Designing a minibinder against an FBD domain-containing protein from Papaver somniferum

An exposed strand edge poses two chemical problems at once: its backbone needs hydrogen-bond partners, and the greasy side chains beside it need cover. This site on an FBD domain-containing protein from Papaver somniferum offered two such strands, flanked by loops that mixed aromatic and charged residues.

Target sequence: MVLKKTQKKKPKRGGNDDEEDKIKLSLFDCDFHNFKVLCITSPSLKHLSIRNCRLLHQTLKVFAPNLLTLTYAADLPADFVLDSFQSLVEADVQIFNDLDQARIYGPSIKLYQKLSNVKLLKTSGSSFRGVRSNDLQDDDWTINSLPQYSMPNLKVVLIRNFIGRKVELDVVKFFLANAEVLQTLTIMISIHLSKDYKKQTQIASELLKFPRYSASCALQFMTPE

Starting binder, 89 residues: MEKIKNEIILEVGDYEFILRQYEDEDDGDDGDWILYISRKDDDELEPLLEVSSTESVAYILDKVMEAIKNFLKSQGIELDLPIEVEEED

Predicted structure:
Amino acid sequence: MVLKKTQKKKPKRGGNDDEEDKIKLSLFDCDFHNFKVLCITSPSLKHLSIRNCRLLHQTLKVFAPNLLTLTYAADLPADFVLDSFQSLVEADVQIFNDLDQARIYGPSIKLYQKLSNVKLLKTSGSSFRGVRSNDLQDDDWTINSLPQYSMPNLKVVLIRNFIGRKVELDVVKFFLANAEVLQTLTIMISIHLSKDYKKQTQIASELLKFPRYSASCALQFMTPE
Amino acid sequence: MEKIKNEIILEVGDYEFILRQYEDEDDGDDGDWILYISRKDDDELEPLLEVSSTESVAYILDKVMEAIKNFLKSQGIELDLPIEVEEED
């Protein structure tokens, strides 16, 4: 296939052959307070985006086996019921402003467990921090809650809103140690630390100590203005 | 000026289907649901269907999905995309 490269770099100027790749469902600012369950079942769906939706008391079910991209940028729902995302290439997961009820709602582990096949993972430090803010011990949630799955296709990781808590550092350590083909891991420091150069330096120093399965992996450290 | 309370967008090929629920201007309660269509190269929204806010959302989504499916079928596009909700009894 690659042997005939000139014919395989098709122009991306459109055509009707891409119609299945353009099937996208986006939910914005939805408040589903009258529901118990929101269920999305679609073999045809390629792209799902859920942003700023309130699902605090609802179960989100998604059965979209051919999904190529997933964006979930909202509060944690009461539960996830998810199929395998065998075709998923890209995921962007940002769990917002949870009420920090770690006893009731643990970390977003059920969602992350379904992202094992992606090539690109975007996420946020805030997605991990809510569980660790109370007097309950780390036993409620830890990095050991992530699956021991190989991440065979993961090439790029971006983590936004990073403040360097232990759980965030452990997540970075996990990706560096277990993502065999990782090319780039980018840490974007939270705006709240933009003037705290000492903390930024401490975070960078800690990250540089972590072993990397992929020797060629570039670790990038970015700060907001 | 009308406020949008809920918005669901389905993109299929060059088409964009936008389901909106507006806030009722008189009392701030839930208003009716309107399904729009546009082509992605067009800035204008064409209303296809309006469903009363007195209907259950399950009924609204069923009617909306049926309208989308019928429109796409008229354009030669077969789509199976059920979005279902389970309401409290």

Every structure here, and every gain, loss or tie, was computed rather than measured.

In the starting model, the binder's first strand paired with target K24, S26 and F28, and its fifth with target K36, V37, C39 and T41. Each mutant made one swap in the current lead, meaning the best design up to that point.

The first swap was N6->Q in the binder's first strand, where asparagine hydrogen-bonded to the backbone of target D31. The mutant came out far ahead in the prediction and became the current lead. Glutamine kept that bond and also rested against target C30, as did binder I8. Its extra methylene probably gave it the reach to do both.

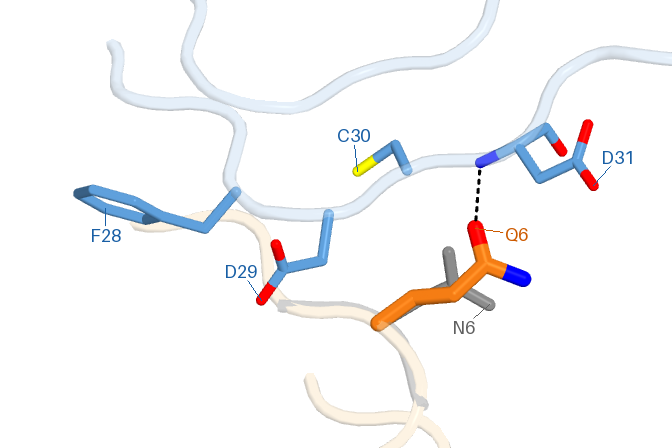
Binder N6->Q near target F28, D29, C30 and D31, with the old side chain gray, the new one orange and target residues blue. Only one of the repeated predictions is pictured each time, with dashes for its possible hydrogen bonds; the discussion ignores those that don't recur across predictions.

Q6->F replaced that glutamine, which touched target C30 and D31, with an aromatic ring. The prediction put it behind the current lead. Phenylalanine still met C30 but lost the D31 bond, and binder P82 lost its packing against target T41. A rigid ring may have fitted this loop poorly.

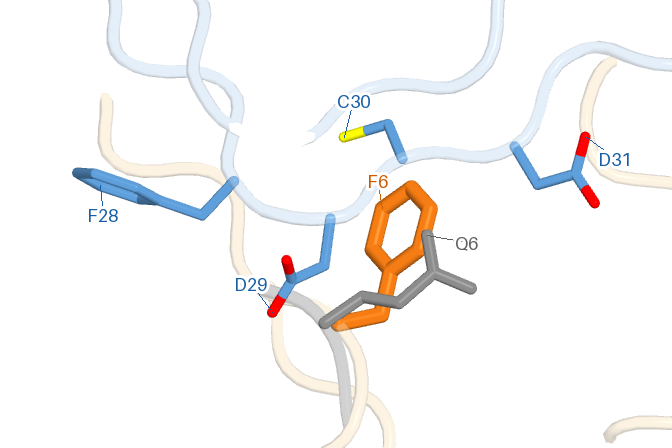
Binder Q6->F beside target F28, D29, C30 and D31.

E46->Q removed a charge from the binder's fourth strand, at a position with no lasting target contact. The result was about level, so the lead stayed. Glutamine found no steady partner either, although the pose shifted and binder E7 settled against target F28.

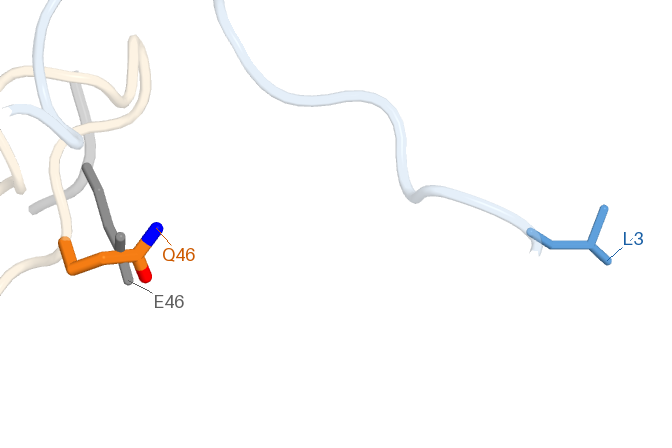
Binder E46->Q, shown with target L3.

G76->I added a branched side chain at a binder loop glycine that made no consistent contact with the target. This mutant fell far behind. No reliable bound pose emerged, leaving no contacts to interpret. Glycine allows backbone angles that isoleucine resists, so the loop may have needed that freedom.

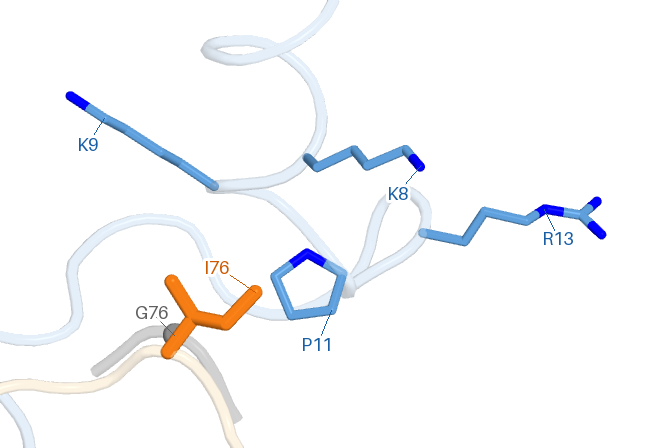
Binder G76->I, shown with target K8, K9, P11 and R13.

With Q6->I, isoleucine took over from the binder glutamine that engaged target C30 and D31. It finished far behind in the prediction. Isoleucine touched target C30 and F32, but the D31 bond disappeared and the pose moved, separating binder I8 from target C30 and binder E88 from target F35. Branching close to the backbone may have been awkward here.

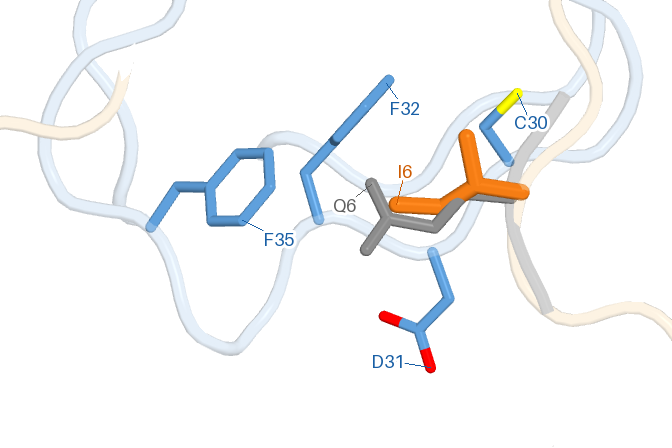
Binder Q6->I near target C30, D31, F32 and F35.

In the binder's fifth strand, E84->S shortened a residue whose backbone paired with target C39. The mutant pulled far ahead and was carried forward. Serine kept the pairing while the surroundings rearranged: binder E7 met target F28, binder V57 met target F32, and binder I83 traded target L25 for L27. Binder D80 lost its bond to target S42, and binder E87 its contact with target F35. Shedding bulk or charge may have helped the strand settle, though these mixed changes gave no clear explanation.

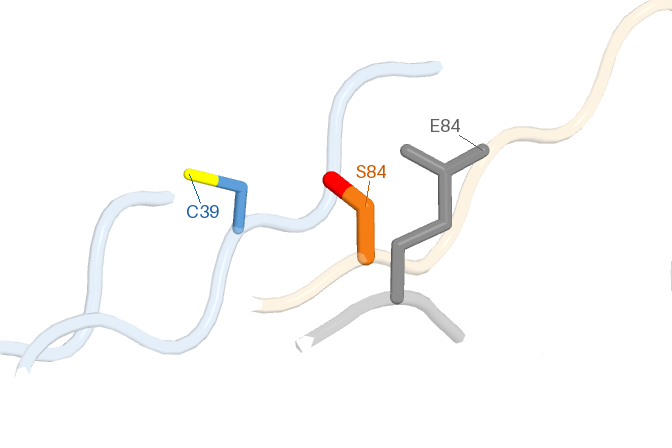
Binder E84->S beside target C39.

L10->Q put an amide where the binder's first-strand leucine lay against target L25. It trailed the current lead. Glutamine hydrogen-bonded to the backbone of target K24 but gave up L25, suggesting that the new bond did not repay the lost hydrophobic packing.

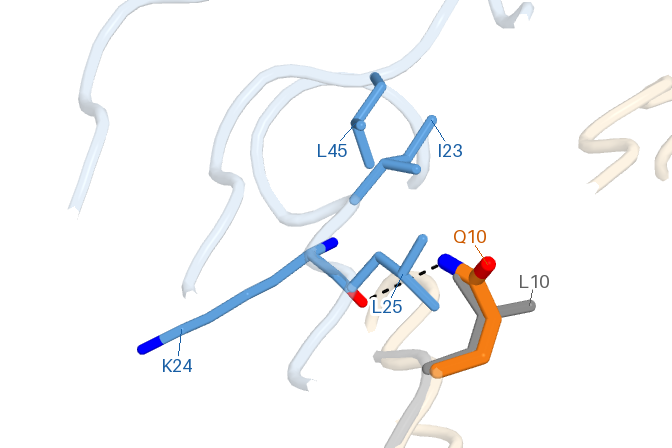
Binder L10->Q among target I23, K24, L25 and L45.

Q6->M exchanged the binder's glutamine, with its packing on target C30 and bond to D31, for a thioether of similar length. The prediction was roughly a tie, and glutamine stayed. Methionine touched both residues without the hydrogen bond, and binder E88 gained contact with target K36. Taken with the asparagine, phenylalanine and isoleucine results, this suggested that a long, flexible chain mattered more than the bond itself.

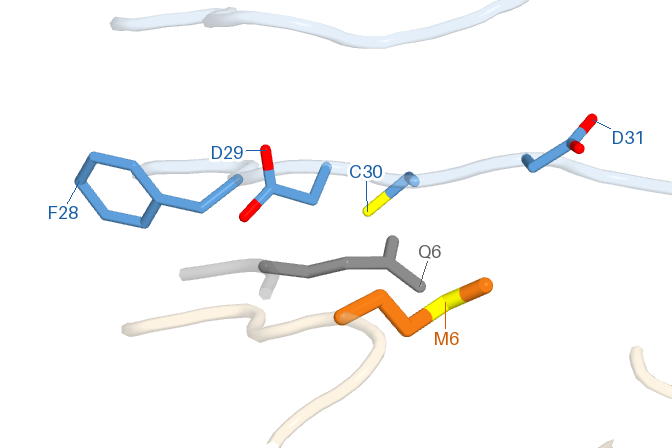
Binder Q6->M alongside target F28, D29, C30 and D31.

E50->P placed proline in the binder's fourth strand, where glutamate touched target L3. This one came out behind. Proline had no steady contact, and binder E7 and V57 let go of target F28 and F32 respectively, although binder E87 regained target F35. Lacking a backbone NH, proline may have disturbed the binder's sheet.

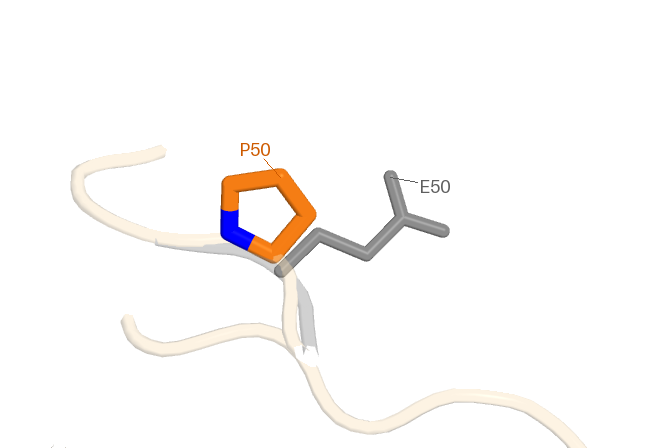
Binder E50->P, with no target residue near enough to draw.

P82->N changed the fifth-strand binder residue whose backbone bonded to that of target T41. The mutant moved ahead in the prediction and became the current lead. Asparagine kept the T41 bond, while binder D80 recovered target S42, binder I83 returned to target L25, and binder E87 to target F35. In exchange, I83 left target L27 and L38, and binder E7 stopped packing against target F28. Removing the proline ring plausibly let the strand and preceding loop relax.

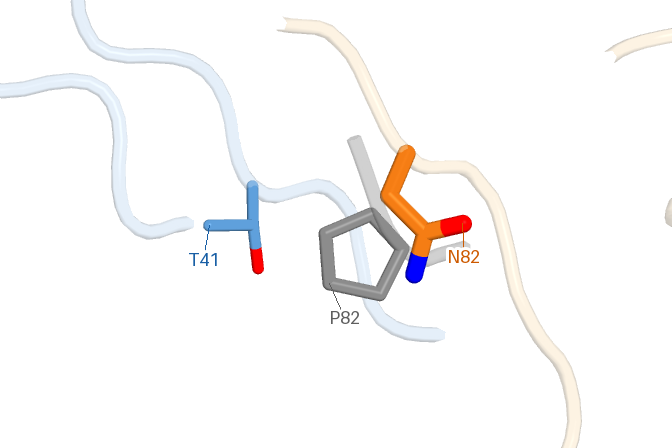
Binder P82->N next to target T41.

N82->Q lengthened that same binder residue, still paired with target T41. It ran about even with the lead and was not kept. The backbone bond persisted, consistent with the backbone mattering more here than side-chain length.

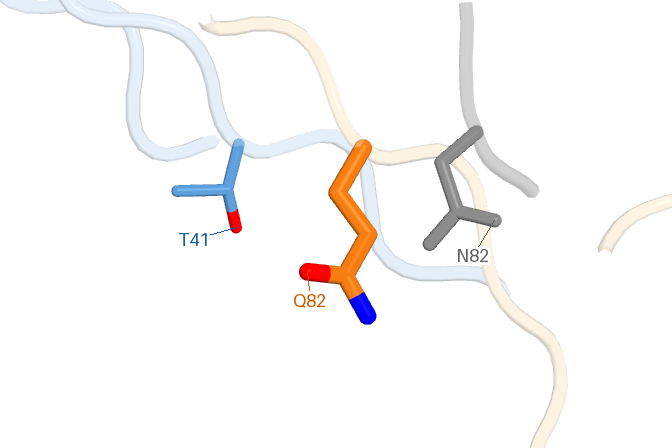
Binder N82->Q next to target T41.

V85->L enlarged a fifth-strand binder side chain nestled among target F32, F35 and L38. Neither version came out clearly ahead, so valine remained. Leucine touched the same residues, and contacts appeared between binder E7 and target F28 and between binder A58 and target F35. The hydrophobic patch apparently accepted either size.

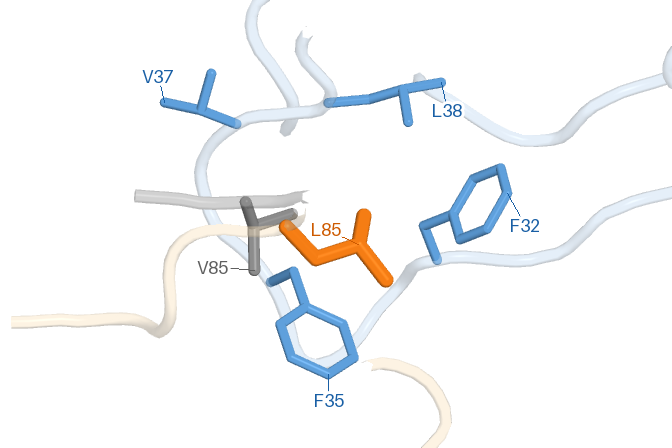
Binder V85->L among target F32, F35, V37 and L38.

D80->E extended a binder loop aspartate that hydrogen-bonded to target S42 and S44 and lay against P43 and S44. The prediction hardly moved, and the lead was unchanged. Glutamate bonded to S42 and S44 through its own backbone and still touched P43, which may have made aspartate's side-chain bonds dispensable.

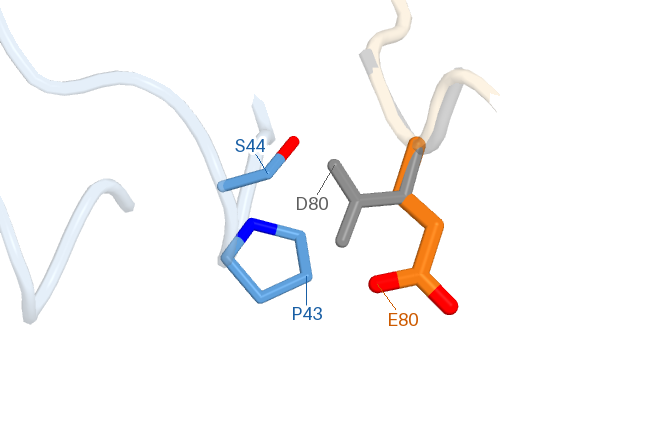
Binder D80->E near target P43 and S44.

Near the binder's C terminus, E88->I replaced a glutamate that leaned on target K36 and formed a salt bridge with it. The two designs finished about level, and glutamate was retained. Isoleucine contacted target N34 and F35 instead, while binder E86 picked up target K36, so new packing may have offset the lost charge pair.

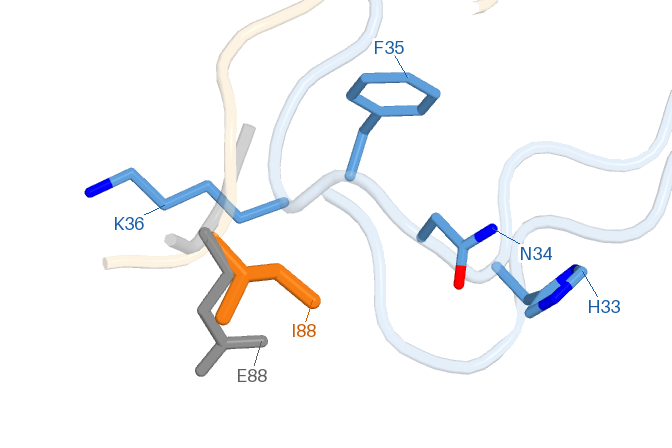
Binder E88->I beside target H33, N34, F35 and K36.

E7->D shortened a first-strand binder residue paired by its backbone with target F28. It came out neither ahead nor behind and was set aside. Aspartate kept the pairing and added packing against F28. Elsewhere, binder E44 hydrogen-bonded to target Q7 and binder L10 lost target L25, changes that perhaps cancelled.

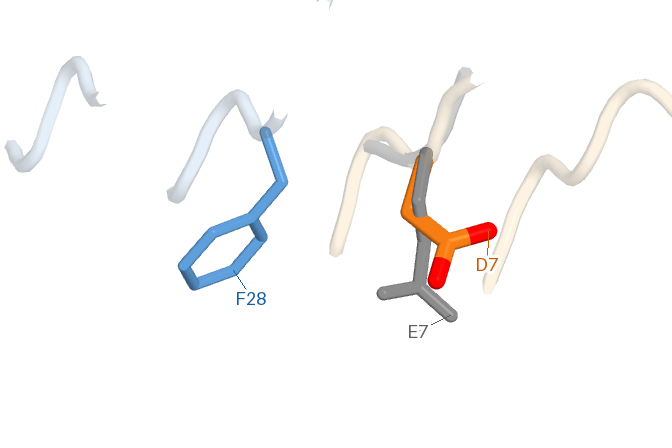
Binder E7->D beside target F28.

The best design overall carried N6->Q, E84->S and P82->N. It came out far ahead of the start, with a confidently predicted interface.

Final binder sequence: MEKIKQEIILEVGDYEFILRQYEDEDDGDDGDWILYISRKDDDELEPLLEVSSTESVAYILDKVMEAIKNFLKSQGIELDLNISVEEED

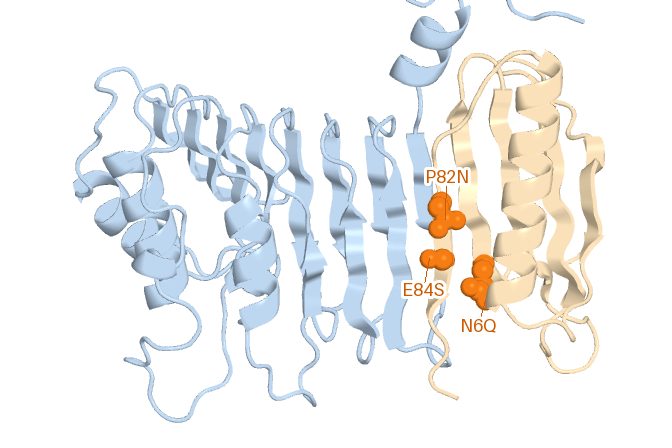
The whole final complex, with the target pale blue, the binder pale orange and side chains that differ from the start as orange spheres.

For this target, the predictions favored two paired binder strands: positions 7, 9 and 11 along target F28, S26 and K24, and positions 82, 84 and 86 along target T41, C39, V37 and K36. Hydrophobic side chains backed that pairing, with binder I8, L10, V12 and I83 covering target I23, L25 and L27, binder V57 on target F35, and valine or leucine at binder 85 against target F32, F35 and L38.

Within the binder, they favored long, flexible glutamine or methionine at 6, serine over glutamate at 84, and asparagine or glutamine over proline at 82. Either acid served at 7 and 80, and either glutamate or isoleucine at 88. The choices to avoid, as modelled, were a short, aromatic or beta-branched residue at 6, a polar amide at 10, proline at 50 and isoleucine in place of the loop glycine at 76.